Client: Which two sequences do we start from?

Consultant: The target is a serine aminopeptidase S33 from Euphyllophyta, possibly only one domain of it. The binder is a 65-residue minibinder.

Target sequence: MPSEAESSANSAPATPPPNFWGNMPEEEYYTSQGVRNTKSYFETPNGKLFTQSFLPLDGEIKGTVYMSHGYGSDTSWMFQKICMSFSTWGYAVFAADLLGHGRSDGIRCYMGDMEKVAATSLAFFKHVRCSEPYKDLPAFLFGESMGGLVTLLMYFQSEADTWTGLMFSAPLFVIPEDMKPSKAHLFAYGLLFGLADTWAAMPDNKMVGKAIKDPEKLKIIASNPQRYTGKPRVGTMRELLRKTQYVQENFGRVTIPVFTAHGTADGVRASPMVFLSEVLKKSLA

Starting binder sequence: MDKIYVDVRLKNGSKFDIVIKKDDETKRYRVKITNEDGDSKEFEVPLDDGNFIFMLFLEIVLSEV

In silico complex, binder last:
Amino acid sequence: MPSEAESSANSAPATPPPNFWGNMPEEEYYTSQGVRNTKSYFETPNGKLFTQSFLPLDGEIKGTVYMSHGYGSDTSWMFQKICMSFSTWGYAVFAADLLGHGRSDGIRCYMGDMEKVAATSLAFFKHVRCSEPYKDLPAFLFGESMGGLVTLLMYFQSEADTWTGLMFSAPLFVIPEDMKPSKAHLFAYGLLFGLADTWAAMPDNKMVGKAIKDPEKLKIIASNPQRYTGKPRVGTMRELLRKTQYVQENFGRVTIPVFTAHGTADGVRASPMVFLSEVLKKSLA
Amino acid sequence: MDKIYVDVRLKNGSKFDIVIKKDDETKRYRVKITNEDGDSKEFEVPLDDGNFIFMLFLEIVLSEV
């Protein structure tokens, strides 16, 4: 089956898409933000991950933060703004394009094995976490949207005492009803499951674009050449349904501090914060 | 004013009610943290993208250590 993926616009034959920092040289941009940025690749058995670090230019490092972006996104563009915020607050920040995303290896936006996606990023994060500059510092995981789901899976895959705390921005722990495929679609795709798992055949990409209403942010997201604009893959939808159910059933395993936030002005209506609050209330009782 | 809902769980099981109100006139967030005994602390932070809320969490967790 053909894969419908919008081609990435690189610097080769045409005018490259603008960076959200304009025409300023990249290194000068990060320095002006008080940050040293490093881009690299990390080899894993599941493929090569594109990684970034964001370090304060000076001062003592208070701790480390390990960042996971959302579905169809990457660690550049809009996502790097919060990475830089943590860095300016005195934290060493590390991020990786999820397997199948951005500049990392994998089938474009295929998340049919979300445990593998989590384990792959976790391999990089643990490599850094255990390194001499950082091994004795507090260590935090951060996840945005679907990256929150991936982040919680990373926590479950980690040894006790690995992480100091978890942070979530609008995490996708519960699938809103208007984002769920119809029963007819689920039945039809279940017949294709064993044959076409990677096939980009799920209807309309509502689950990816609905959370963002700010027209300025939408313009920036649309300009990112690494963004995935194809239809969701069959295996990705199946796995999302399975793993949201799994984390809902397993929240009781979280024993470290947890923080969840989402905005009200551009509101996500199926609030993961309500669900997480219920789990936390049970844990404290 | 806009409200940001915040849900915090600490390692020792302590619970905090956190109310954050956006003040468009001063371009600041007003934050009130109340513990289980009813003691509260109020302060203002700059309106900076909303990401400051994660900074508050980090400061709380690190001070608990």

Client: Where does the binder sit?

Consultant: Its first strand runs beside a target strand covering Val258 to Ala265, and Arg9 pairs backbone to backbone with the target's Val258. Its helix, with Phe54, Phe57, Leu58, Val61 and Leu62, lies over a greasy patch that includes the target's Phe86, Tyr91, Phe140, Met167 and Phe259. At the edge, binder Glu59 forms a salt bridge with the target's Lys62. All of this, poses and binding verdicts alike, comes from structure prediction; none of it has been measured.

Client: Take Tyr5Phe on the strand with Val61Phe on the helix. Does this variant represent a predicted improvement in binding to the target?

Consultant: No, a predicted regression. Tyr5 had rested against the target's Thr264, and Val61 against its Phe140 and Pro257. The variant has no reliable predicted placement, so there are no new contacts to read. One possible reason is that the larger Phe61 crowds a spot that suited Val, but the two replacements aren't separated. The starting design stays the best so far.

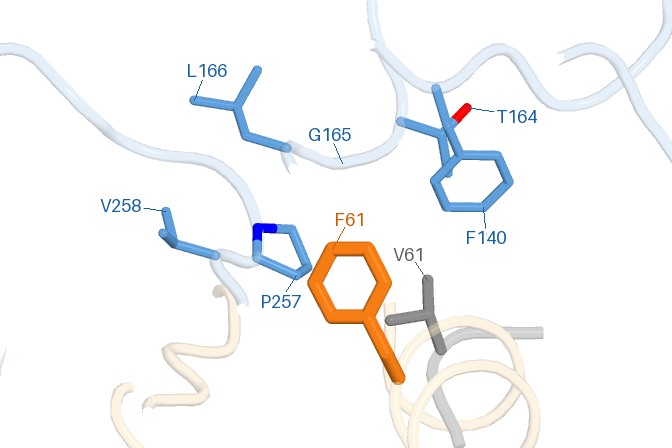
Val61Phe, with the variant laid onto the earlier design's pose: old side chain gray, new one orange, and target residues including Phe140 and Pro257 blue. Throughout, dashed lines are the polar contacts of just the one model drawn; a bond that most other predictions lack is treated as absent in the text.

Client: Does Val8Ile, on the strand, compromise predicted binding relative to the best design so far?

Consultant: No, it is predicted to match it. Val8 touches the target's Phe259, and so does Ile8. Both are greasy and close in size, which probably explains the tie. Arg9 also gains a contact with the target's Leu284, with no visible benefit. The replacement isn't carried forward.

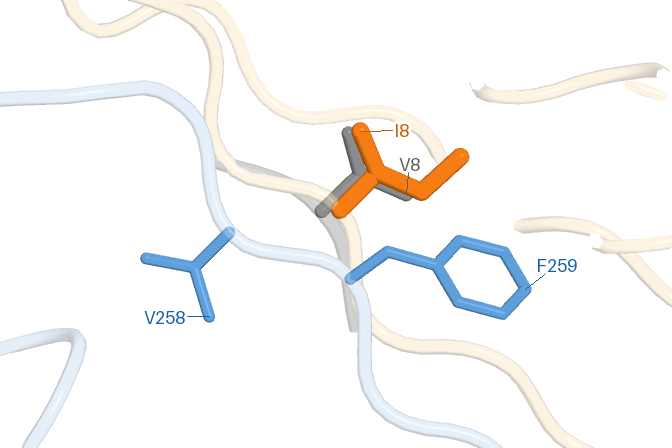
Val8Ile beside the target's Val258 and Phe259.

Client: Now Val61Leu with Leu62His, neighbors on the helix. Is this variant predicted to bind more tightly than the best design so far?

Consultant: No, less tightly. Val61 had met the target's Phe140 and Pro257, while Leu62 had met its Tyr91, Pro138 and Phe140. Again the prediction settles on no dependable pose. Polar His62 is probably a poor match for such greasy surroundings, though Leu61 could share the blame. Neither replacement is kept.

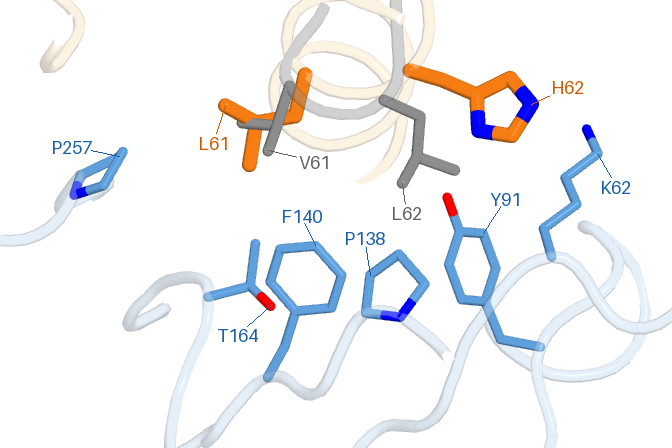
Leu62His and Val61Leu near the target's Tyr91, Pro138, Phe140 and Pro257.

Client: What happens to predicted binding if we go with Met1Gly and Lys3Ile, at the start of the chain?

Consultant: It improves. Met1 had no steady contact with the target, and Gly1 only grazes its Asp266. Lys3 had little more than a glancing touch on the target's Thr264; at Ile3, the backbone now hydrogen-bonds with the backbone of Thr264. Binder Phe54 also shifts, gaining the target's Trp89 and losing its Phe168 and Ser169. The longer strand pairing may be what helps, but the contacts don't show why the Ile side chain would bring it about. Both replacements are carried forward.

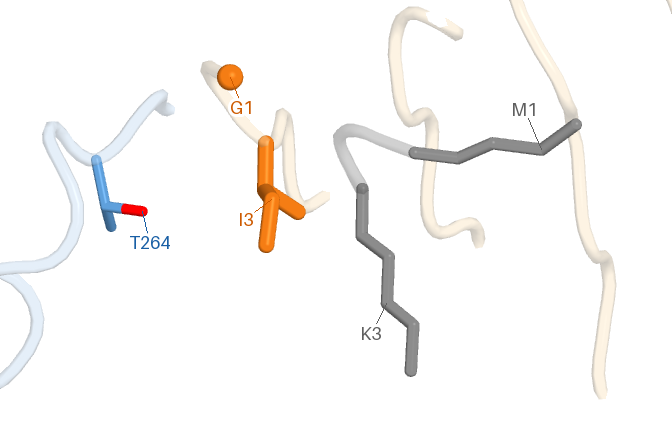
Lys3Ile and Met1Gly near the target's Thr264.

Client: Does a variant with Ile4Thr on the strand and Asn51Met in the loop before the helix represent a predicted improvement?

Consultant: No, a predicted regression. Ile4 had lightly touched the target's Ala261, His262 and Gly263, and Asn51 had sat against its Ile82 and Trp89. With no trustworthy pose for the variant, the contacts can't explain the loss or say which replacement matters. The best design so far is unchanged.

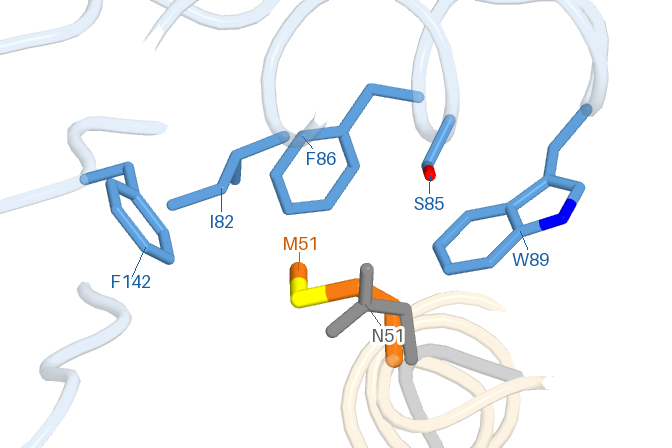
Asn51Met near the target's Ile82, Ser85, Phe86 and Trp89.

Client: Does pairing Val8Ala with Phe57Tyr, one on the strand and one on the helix, compromise predicted binding?

Consultant: Yes, it is predicted to compromise it. Val8 had covered the target's Phe259; Ala8 just reaches Val258. Tyr57 keeps most of Phe57's contacts, with the target's Phe140, Met167, Pro257 and Phe259, and its side chain adds hydrogen bonds to the backbone of Leu166 and Pro257. Those bonds evidently don't rescue the variant. Ala8 may simply be too small, but the pair isn't separated. Neither is kept.

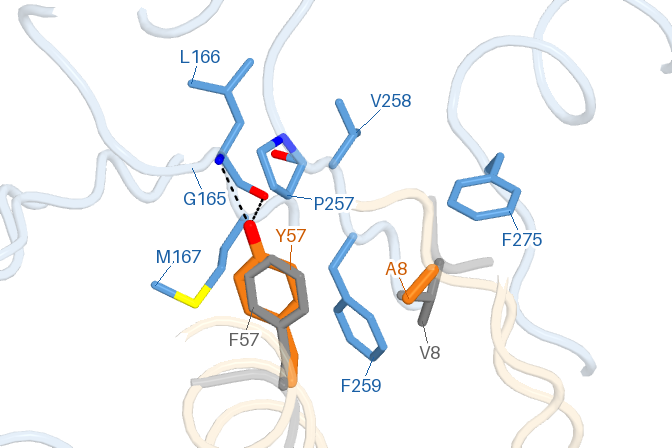
Phe57Tyr and Val8Ala near the target's Leu166, Met167, Pro257, Val258 and Phe259.

Client: Is the Asp7Tyr variant, a single replacement on the strand, predicted to bind more tightly than the best design so far?

Consultant: Yes, more tightly. Asp7 paired with the target's Thr260 through its backbone alone. Tyr7 keeps that pairing, and its side chain now lies against the target's Thr260, Lys281 and Leu284. Elsewhere, binder Asp17 gains a salt bridge with Lys281. The likely reason is size: a broad aromatic ring covers surface that the small, charged Asp left bare. Tyr7 is carried forward.

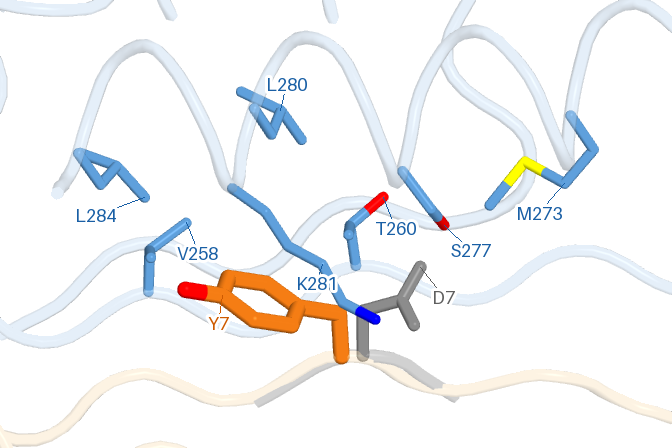
Asp7Tyr near the target's Thr260, Lys281 and Leu284.

Client: What happens to predicted binding with Asp49Thr in the loop and Glu59Tyr on the helix?

Consultant: It gets weaker. Asp49 had only brushed the target's Ser85 and Trp89, and Thr49 makes no steady contact. Glu59 had its salt bridge with the target's Lys62; Tyr59 carries no charge and finds nothing steady in exchange. Losing that charge pairing is the likelier cause, though the variant doesn't prove it. Neither replacement stays.

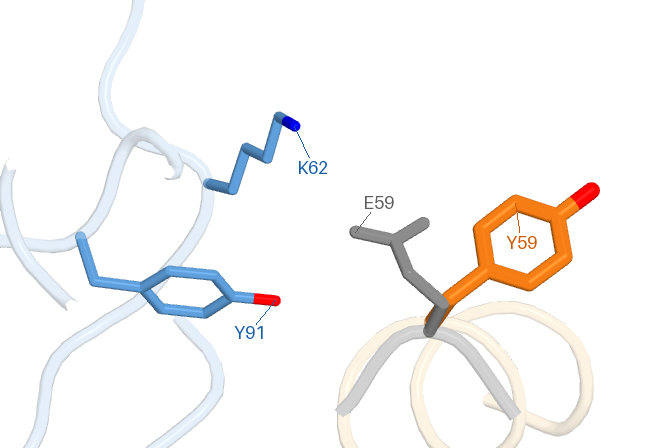
Glu59Tyr near the target's Lys62 and Tyr91.

Client: Does a variant with Tyr7Ile and Asp49Glu represent a predicted improvement?

Consultant: No, a predicted regression. Ile7 keeps the backbone pairing with the target's Thr260 but loses the side-chain contacts with Thr260, Lys281 and Leu284, touching Ser277 instead. Asp17's salt bridge with Lys281 goes too. Glu49 loses Asp49's faint touches. The smaller Ile, with no ring, probably covers too little here, though Glu49 could contribute. Tyr7 and Asp49 remain.

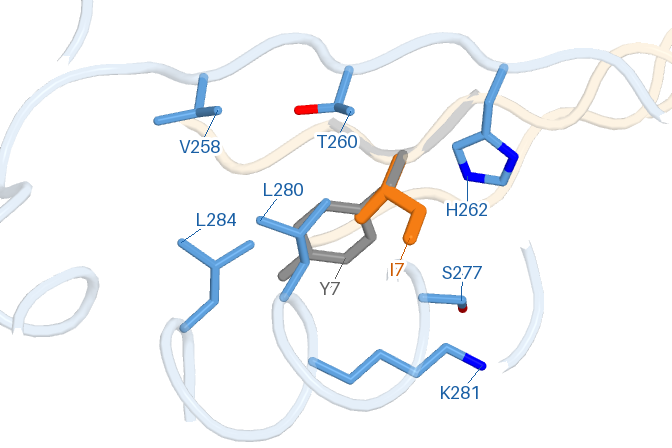
Tyr7Ile near the target's Thr260, Ser277, Lys281 and Leu284.

Client: Does Asp49Tyr alone compromise predicted binding?

Consultant: No, it is predicted to match the best design so far. Tyr49 makes no steady contact, and Asp49's light touch on the target's Ser85 and Trp89 disappears. That touch was probably worth little. Asp49 stays.

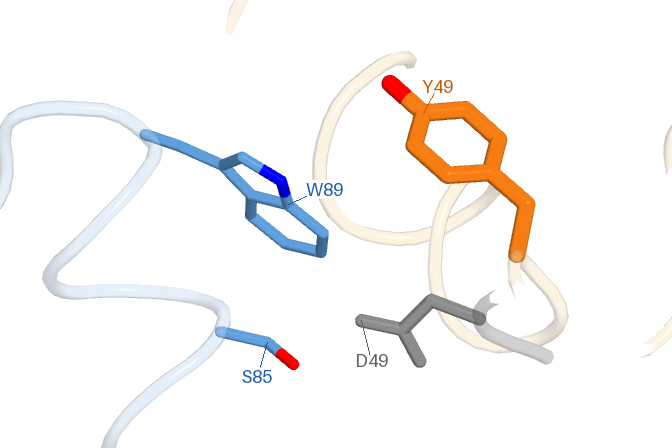
Asp49Tyr near the target's Ser85 and Trp89.

Client: Ile4Thr again, this time with Asn51Phe. Is that predicted to bind more tightly?

Consultant: No, just as tightly. Thr4 keeps the light touches on the target's Ala261, His262 and Gly263, and Phe51 meets the same Ile82 and Trp89 that Asn51 did. Unchanged contacts fit an unchanged verdict. Thr4 is evidently tolerated in this setting. Neither replacement is carried forward.

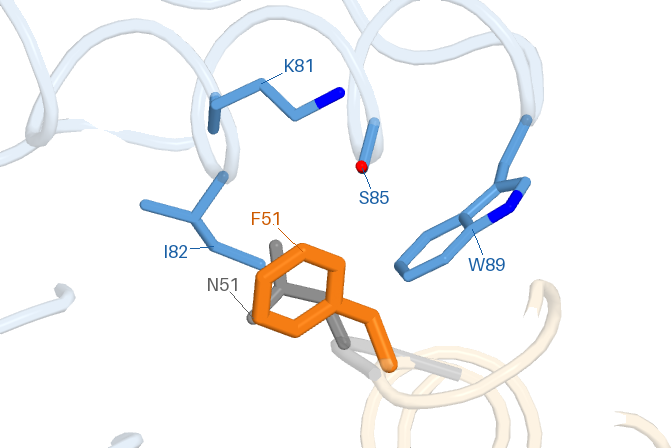
Asn51Phe near the target's Lys81, Ile82, Ser85 and Trp89.

Client: What happens to predicted binding with Val8Ile and Val65Leu, the second at the chain's far end?

Consultant: It improves. Ile8 touches the target's Phe259 just as Val8 did. Val65 had no steady contact, whereas Leu65 reaches the target's Pro138 and Thr164. Since Val8Ile made no difference alone in an earlier design, the larger, greasy Leu65 is the likelier source of the gain, though this variant doesn't isolate it. Both are carried forward.

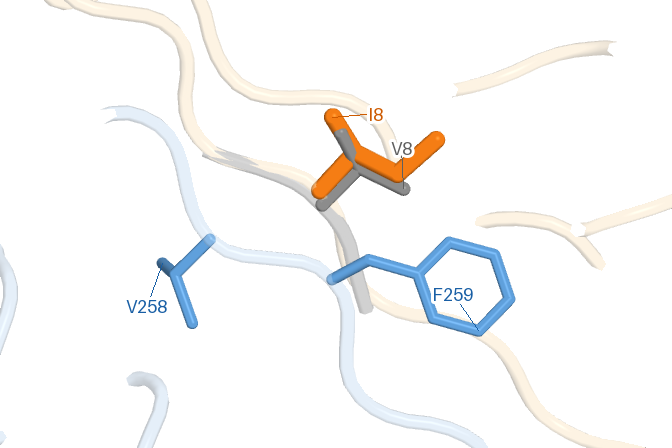
Val8Ile beside the target's Val258 and Phe259.

Client: Does the Asp2Glu variant represent a predicted improvement?

Consultant: No; predicted binding is neither better nor worse. Asp2 had rested against the target's Ala265, while Glu2 only skims Thr264. Tyr5 swaps its contact with the target's His262 for one with Thr264. The negative charge is retained, and these small shifts seem to count for little. Asp2 stays.

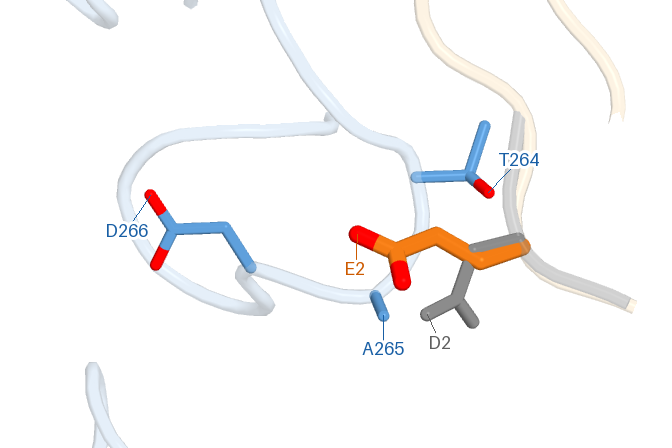
Asp2Glu near the target's Thr264, Ala265 and Asp266.

Client: Does Leu65Met compromise predicted binding?

Consultant: No, it is predicted to match the best design so far. Met65 meets the target's Pro138 and Thr164 exactly as Leu65 did, presumably because both are greasy and similar in size. Arg9 loses a side-chain hydrogen bond to the backbone of the target's Leu284, without apparent cost. Leu65 stays.

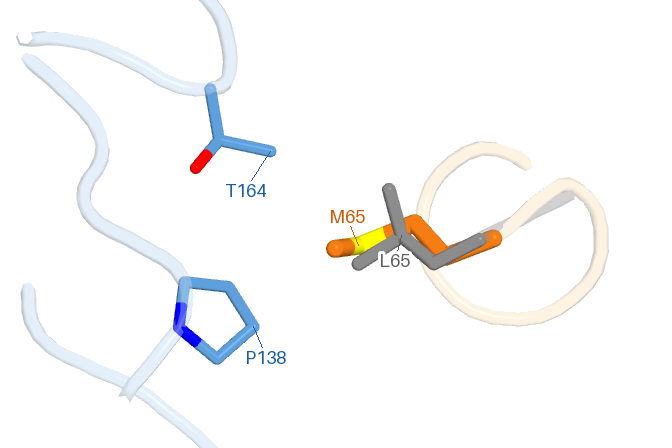
Leu65Met near the target's Pro138 and Thr164.

Client: Is a variant with Asn51Phe and Met55Arg, in the loop and on the helix, predicted to bind more tightly?

Consultant: Yes, more tightly. Asn51 had touched the target's Ile82 and Trp89 and hydrogen-bonded to Ser85. Phe51 gives up that bond but now covers Lys81, Ile82, Ser85 and Trp89. Arg55 still lies against Trp89, as Met55 did, yet brings its positive charge close to the target's Lys62, which should not help. The broader aromatic cover may explain the gain, but Phe51 was neutral alongside Thr4, so the credit stays open. Both are carried forward.

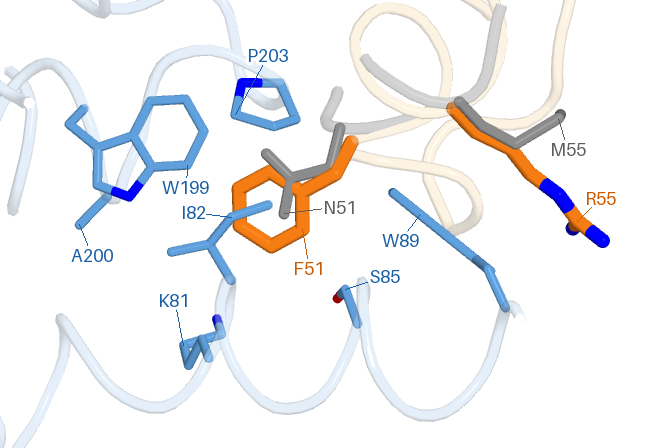
Asn51Phe and Met55Arg near the target's Lys81, Ile82, Ser85 and Trp89.

Client: So which design is the overall best?

Consultant: This one, carrying Met1Gly, Lys3Ile, Asp7Tyr, Val8Ile, Asn51Phe, Met55Arg and Val65Leu. It is predicted to bind far better than the starting design.

Final binder sequence: GDIIYVYIRLKNGSKFDIVIKKDDETKRYRVKITNEDGDSKEFEVPLDDGFFIFRLFLEIVLSEL

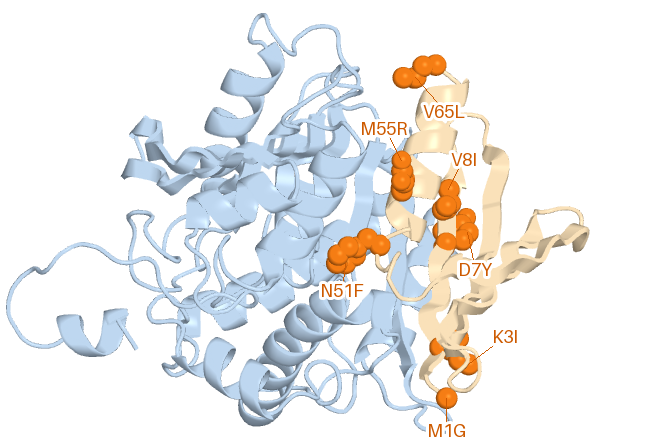
The whole final complex, target pale blue and binder pale orange, with the side chains that differ from the start as orange spheres.

Client: What does this target want from a binder?

Consultant: The predictions favor a strand paired with the target's 258 to 264 stretch, through the backbones of binder residues 3, 5, 7 and 9. Position 7 wants a large aromatic side chain: Tyr beat Asp outright, and Ile did worse in a paired variant. Position 8 accepts Val or Ile against Phe259; Ala looks too small, though it was tried only alongside Tyr57.

On the helix, Phe54, Phe57, Leu58, Val61 and Leu62 fill the greasy patch. Keep 61 and 62 greasy, and be wary of enlarging 61 or making 62 polar, though neither was tested alone. An acid at 59 suits Lys62, again with that doubt. Leu or Met at 65 reaches Pro138 and Thr164. Phe at 51 can cover Ile82 and Trp89, but its benefit isn't separated from Arg55's. Position 49 matters little on its own, so effort is better spent elsewhere.